The target was an NlpC/P60 domain-containing protein from Streptosporangiaceae.

Target sequence: MKVTKSALQQAKAKRAIEMATNHLGDPYVWGATGPRAFDCSGLVQFAWRKAGVTLPRTTWSMLSAVKKKVALAHLKPGDLIFTDGGGHVGMYIGHDKVIAAPHTGAVVRIDSLSGYWSSSFVSAVRPDA

Starting nanobody, numbered sequentially along the chain: QVQLQESGGGLVQPGGSLRLSCSASGSSFIINAMGWYRQALGKQRELVANISKNGYTVYIDSVKGRFTISRDNAKNMVYLQMNSLKPEDTAVYFCNAYLTRNGNPIDTGEYWGQGTQVTVSS

The predicted pose of the binder on its target:
Amino acid sequence: MKVTKSALQQAKAKRAIEMATNHLGDPYVWGATGPRAFDCSGLVQFAWRKAGVTLPRTTWSMLSAVKKKVALAHLKPGDLIFTDGGGHVGMYIGHDKVIAAPHTGAVVRIDSLSGYWSSSFVSAVRPDA
Amino acid sequence: QVQLQESGGGLVQPGGSLRLSCSASGSSFIINAMGWYRQALGKQRELVANISKNGYTVYIDSVKGRFTISRDNAKNMVYLQMNSLKPEDTAVYFCNAYLTRNGNPIDTGEYWGQGTQVTVSS
Repeated sequence: MKVTKSALQQAKAKRAIEMATNHLGDPYVWGATGPRAFDCSGLVQFAWRKAGVTLPRTTWSMLSAVKKKVALAHLKPGDLIFTDGGGHVGMYIGHDKVIAAPHTGAVVRIDSLSGYWSSSFVSAVRPDA
Repeated sequence: QVQLQESGGGLVQPGGSLRLSCSASGSSFIINAMGWYRQALGKQRELVANISKNGYTVYIDSVKGRFTISRDNAKNMVYLQMNSLKPEDTAVYFCNAYLTRNGNPIDTGEYWGQGTQVTVSS
């Protein structure tokens, strides 16, 4: 039995999603990378590292380093969505839901893809694809 | 089917206390986080307090030192002890939870209760 490259990538994405969801409700803290507090890129970096994939620290570095770019209409679970001119990031978790550490005063949460994430969409990338 | 049910709201004088409770009921879920939001008349709903599945708590500045969130994982309950209540605490308080169904992280969703009124007036 063969495991396709796409199937392996999606298995890692599901692990990253599991790691991020274990931290729902944890506080946003600027510069934090886990395990108890996160900023936006710190959350997604932490989650993908737990899946065996190393991402750069900043949103702009992630956009530069992750080769597979993804259109809004073709998002899969685990894809990283960038907004705010490239300065903010969340992770698509399927079912029109995005997990993110949004800003100071908030907690790691799930937003609808429709609304802010789609209307402010800049780019999306697929790690380890 | 998951349901969140609040209780414990009411009318109280300034300086008084109330304890809100919220239960999560249904089948085949794990509670990731639970919390309380409030919405005053004519205002947007705002976070009040949150508690993660590991017990880490977050409060907005206006309630720190006065409100305490806690959870009972065995009973799927979250509580908000509200002390030293002020007229500006008057709002509908909503229970919020993130639940993962059937052990599948992709099936993690956000759930809300119907709200309970808290009124602080002389």

All structures and effects described here are computed predictions, and none was measured in an experiment.

The first mutant carried N32S, Y98D, D107N and E110Q, and its predicted recognition of the target was far poorer than that of the starting design, which remained the template. Binder Y98, in CDR3, had rested against target L24, R109 and I110 and hydrogen-bonded to the I110 backbone, while binder N32 also met L24. The mutant could not be placed reliably. A charge on that largely nonpolar patch was a plausible cause, though it was not tried alone.

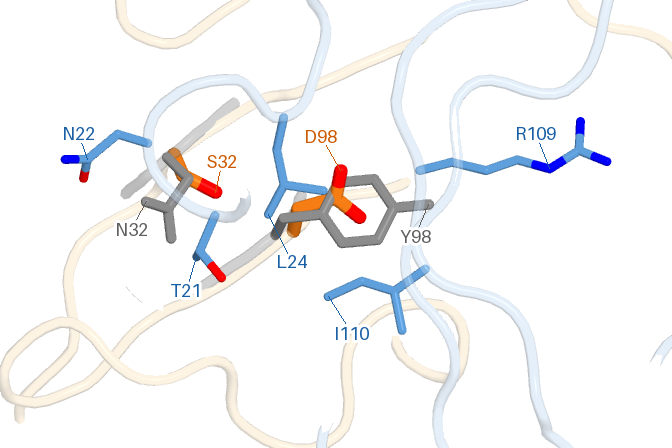
Y98D and N32S near target L24, R109 and I110, with old side chains gray, new ones orange and target residues blue. Each close-up shows one of several predicted models, with close polar atoms joined by dashes; only those that persist from model to model count as bonds in the text.

With P105R and T108N, engagement with the target was predicted to fade sharply, and no dependable binding position emerged. In the template, binder P105 lay against target I17 and E18, and binder T108 against T21 and I110, with a backbone hydrogen bond to target K97. Larger, more polar side chains may have fitted poorly along the target helix.

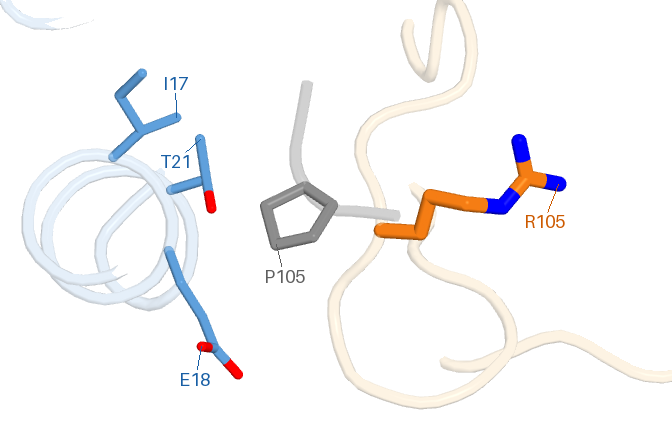
P105R beside target I17, E18 and T21.

A33I and N50T, applied to the template, yielded a much looser predicted binder whose placement was uncertain. Binder A33, in CDR1, had touched target L24, and binder N50, in CDR2, had hydrogen-bonded to the backbone of target G25. The branched isoleucine perhaps needed more room than position 33 offered.

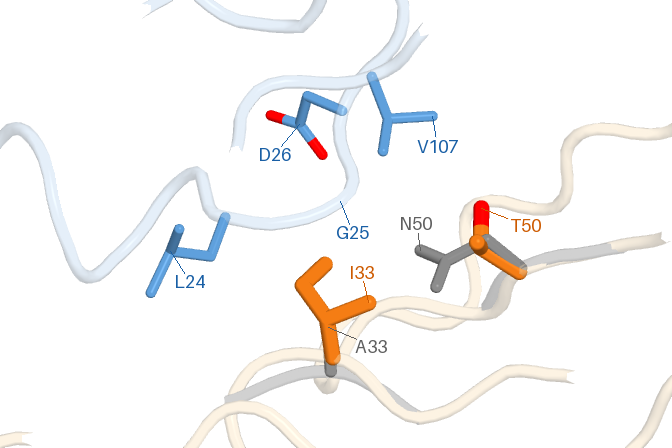
A33I and N50T overlaid on the template's pose, near target L24, G25 and V107.

When the binder took on N32D, Y56F, Y98M and G109Y, the result was essentially no change in predicted binding, and the template was kept. Binder M98 still met target L24 and R109 but lost its hold on I110, while binder F56 settled against target D26, P27 and R36. Binder K53 and N54 gained hydrogen bonds to the target backbone. These CDR2 gains may have offset the losses, with methionine preserving some nonpolar cover.

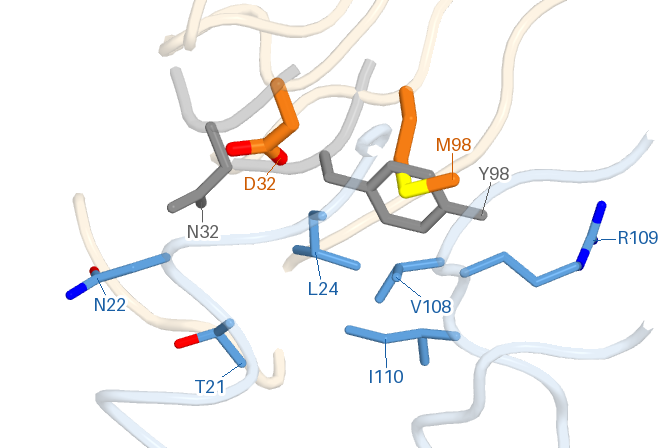
Y98M and N32D near target N22, L24, R109 and I110.

Put simply, N32D, V58G, I106G and T108S were predicted to make the binder stick far less tightly, with no trustworthy pose. The last three trimmed side chains that had touched target P27 and V107, P77, and T21 and I110, respectively. Since N32D had been tolerated in the previous mutant, lost packing seemed the likelier explanation.

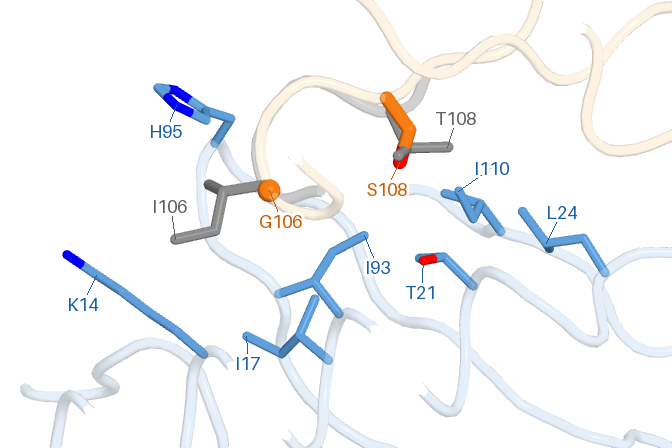
T108S and I106G overlaid on the template's pose, near target I17, T21, I93 and I110.

Versus the template, the S52A and T108Y mutant was predicted to be the weaker binder. Binder position 52 hardly reached the target in either form. Binder Y108 still met target T21 and I110, but its backbone bond to K97 disappeared, as did the contacts of binder P105 with target I17 and binder I106 with target P77. The large ring may have displaced CDR3.

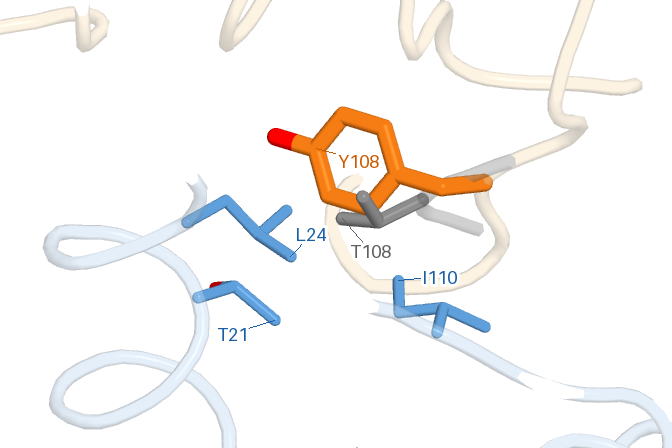
T108Y beside target T21, L24 and I110.

In the Y98R and G109N mutant, modelled recognition of the target was far poorer than in the template, and the binder found no reliable position. Binder G109 had only grazed target K97, so suspicion fell on Y98R. It removed the ring covering target L24 and I110 and would have brought a positive charge close to target R109.

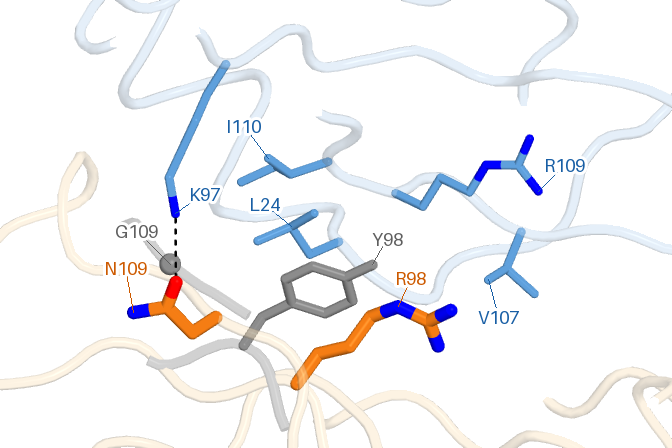
Y98R and G109N near target L24, K97, R109 and I110.

The P105A and I106Q mutant's engagement with the target was predicted to intensify, and it became the template. Binder A105 kept target I17 and E18 and added T21, while binder Q106 kept P77 and added I17. Binder Y56 also gained contact with target D26. Removing the rigid proline may have let CDR3 settle along the helix, although either mutation could have been responsible.

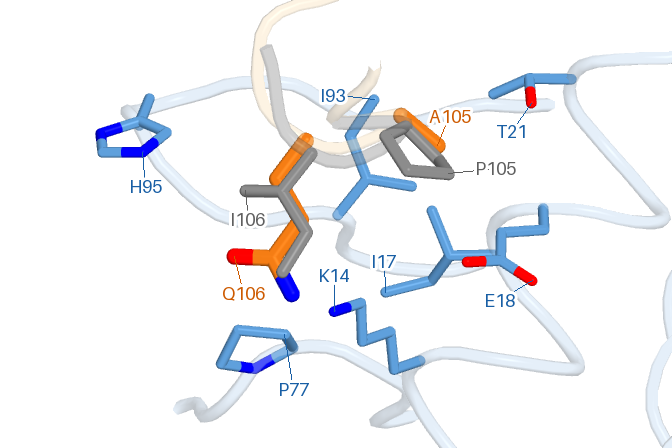
I106Q and P105A near target I17, E18, T21 and P77.

S52D and Y98E, applied to this template, yielded a far looser predicted binder that could not be positioned with confidence. Binder S52 had by now lain against target G25 and D26, hydrogen-bonding to the latter, so an aspartate there risked repulsion between like charges. Glutamate at binder position 98 again put a charge where the ring had covered target L24 and I110. Either could have been enough.

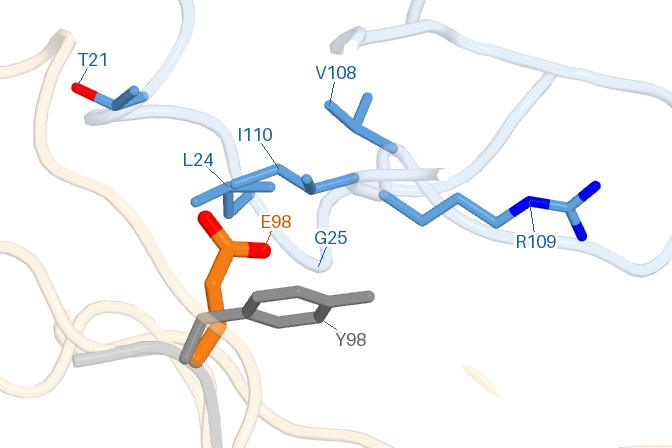
Y98E overlaid on the template's pose, near target L24, R109 and I110.

When the binder took on N32R, V58N, D107F and G109Y, the result was an improvement in predicted binding, and all four were carried forward. Binder N32 had touched target L24 and bonded to the T21 backbone. The longer R32 lay across both, reaching a salt bridge with target E18 and a hydrogen bond with N22. Binder F107 met target H95, and the backbone of binder Q106 bonded to target K97, while binder N58 kept target P27 but gave up V107. The new charge pair and ring contact plausibly outweighed the lost packing, though neither was tested alone.

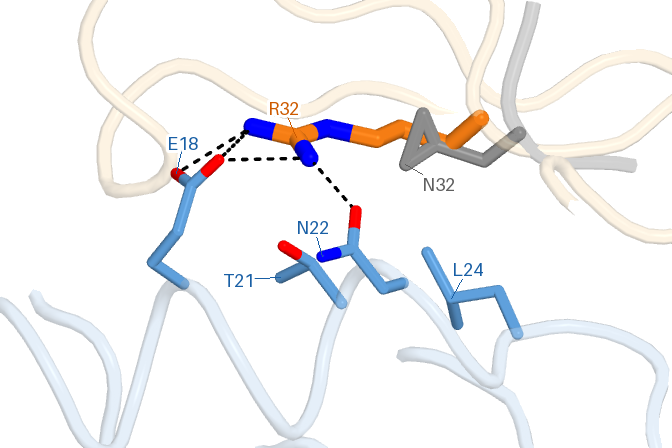
N32R beside target E18, T21, N22 and L24.

Put simply, N104Q and F107N were predicted to make the binder stick less tightly. Binder position 104 only brushed target K14 before and after. At binder position 107, a ring resting on target H95 gave way to a hydrogen bond with it. That bond, competing with water, was probably worth less than the aromatic contact.

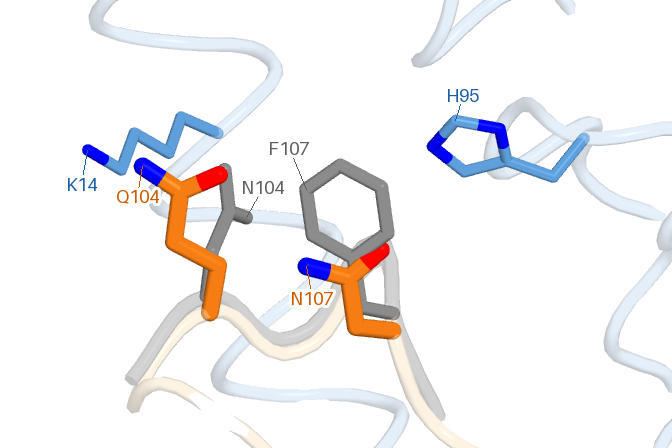
F107N and N104Q near target K14 and H95.

Versus the template, the N50H and K53L mutant was expected to be the weaker binder. Binder H50 touched target G25 and V107 but no longer hydrogen-bonded to the G25 backbone, and binder L53 leaned on target N22, which the lysine had scarcely reached. The added packing apparently did not make up for the missing bond.

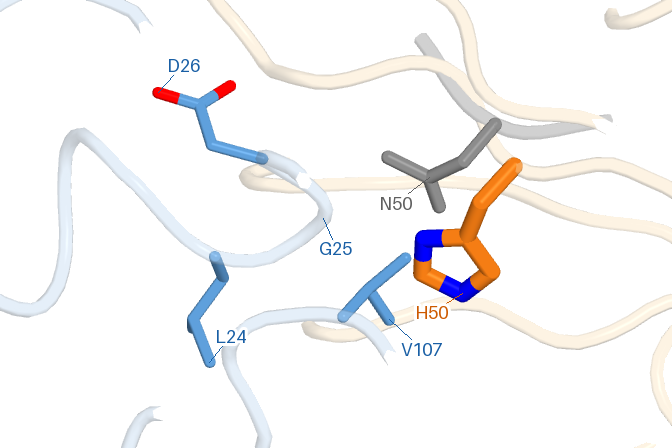
N50H near target L24, G25, D26 and V107.

In the N54S and Y109Q mutant, computed recognition of the target was about equal to that of the template, which was retained. Binder position 54 stayed at the fringe of the interface. Binder Q109 came to rest against target K97, but the backbone of binder Q106 lost its bond to that lysine. Such gains and losses may have cancelled.

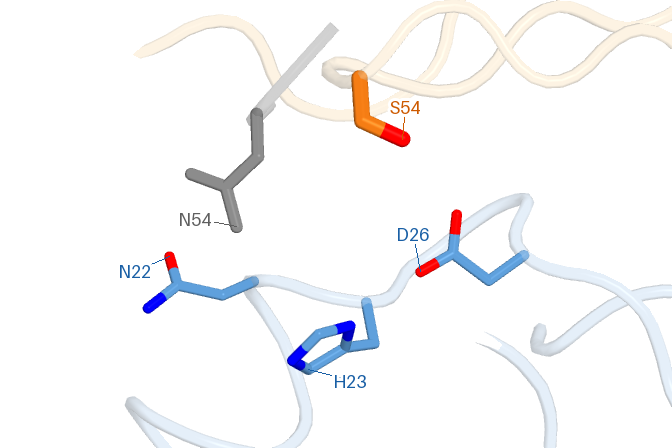
N54S near target N22, H23 and D26.

With R32Y, Y98D, Q106I and F107D, predicted engagement faded drastically, leaving no credible placement. The mutations removed the binder side chains that had paired with target E18, covered L24 and I110, and rested on H95. With so much lost together, no single cause could be assigned.

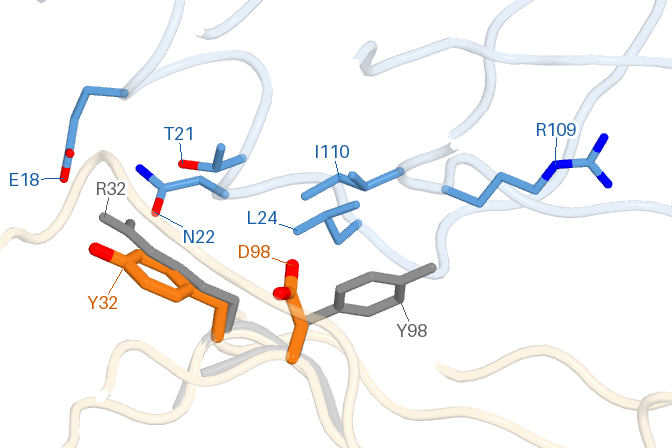
R32Y and Y98D overlaid on the template's pose, near target E18, L24, R109 and I110.

N50T and Y109D, applied together, yielded a tighter predicted binder, which became the template. Binder T50 preserved the hydrogen bond to the backbone of target G25 and added contact with V107. Binder D109 formed a salt bridge with target K97, which the tyrosine had only skimmed. Either could have contributed. The tolerance of T50 here also suggested that A33I had been the trouble in their earlier pairing.

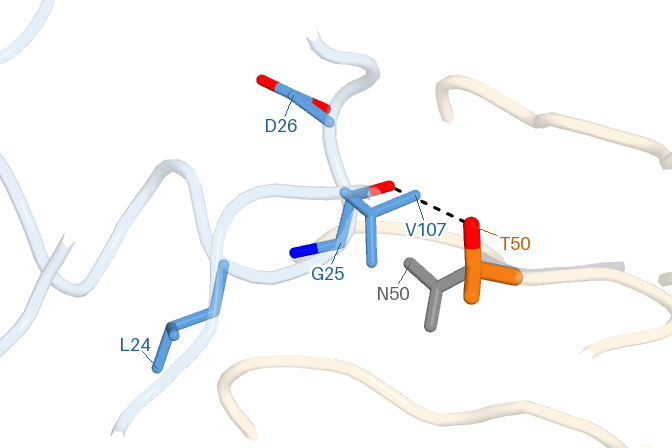
N50T near target L24, G25, D26 and V107.

When the binder took on A33P and T50K, the result was a large loss of predicted binding. Binder K50 still touched target G25 but lost both the backbone hydrogen bond and the V107 contact. Binder P33 kept target L24 and added G25, though proline may have strained the CDR1 backbone. As with histidine at position 50, the decline coincided with losing the G25 bond.

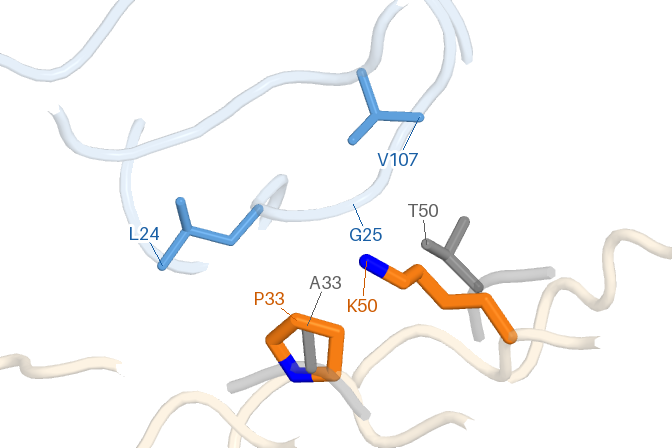
T50K and A33P near target L24, G25 and V107.

Put simply, R32W and Y98Q were predicted to make the binder stick far less tightly. Binder W32 lay against target T21, N22 and L24 but lacked arginine's salt bridge to E18 and hydrogen bonds to T21 and N22. Binder Q98 kept the same partners as the tyrosine, including the bond to the backbone of target I110. The lost polar network was the more visible explanation, but the missing ring at position 98 could also have mattered.

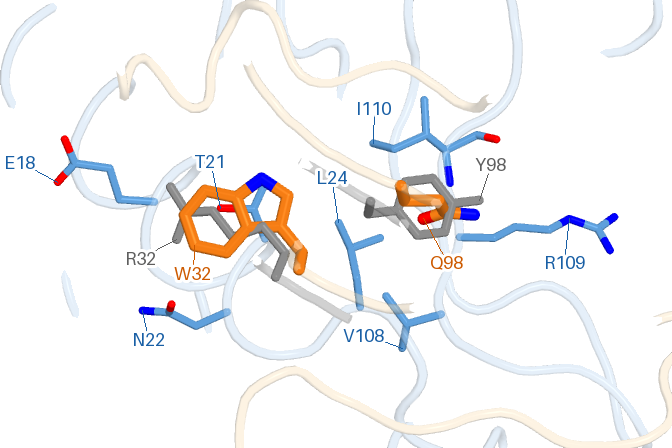
R32W and Y98Q near target E18, T21, N22, L24, R109 and I110.

The best design overall was the template established by N50T and Y109D. It differed from the start by N32R, N50T, V58N, P105A, I106Q, D107F and G109D, and was predicted to bind far better, with a confidently modelled interface.

Final sequence: QVQLQESGGGLVQPGGSLRLSCSASGSSFIIRAMGWYRQALGKQRELVATISKNGYTNYIDSVKGRFTISRDNAKNMVYLQMNSLKPEDTAVYFCNAYLTRNGNAQFTDEYWGQGTQVTVSS

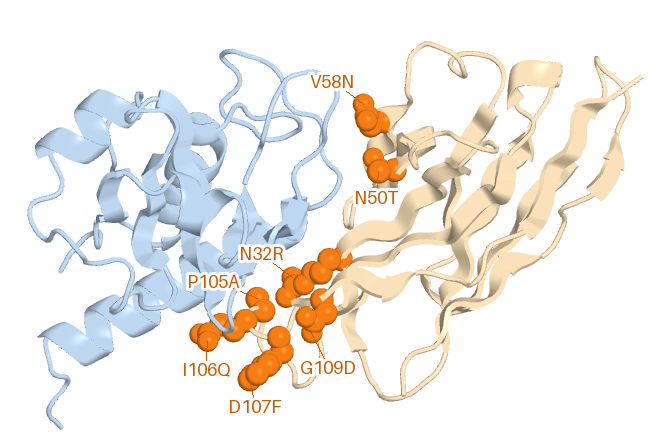
The whole final complex, with the target pale blue, the binder pale orange and the side chains that differ from the start as orange spheres.

The predictions favored a binder that covered the target's L24 and I110 patch and paired with the charges around it. Tyrosine at binder position 98 supplied that cover and a bond to the target backbone, with a small alanine at 33 also meeting L24. Around them, the preferred binder residues were arginine at 32 for target E18, T21 and N22, aspartate at 109 for target K97, and a compact hydrogen-bonding side chain such as threonine at 50 for the backbone of target G25. Along CDR3, they were alanine at 105 against the target helix, glutamine at 106 by target P77, an aromatic ring at 107 on target H95 and threonine at 108 on target I110. Because mutations always came in groups, these assignments remained inferences. On the same evidence, the predictions argued against a charge at binder position 98, isoleucine or proline at 33, bulky residues at 50 or 108, giving up the arginine at 32, and trimming 58, 106 and 108 together.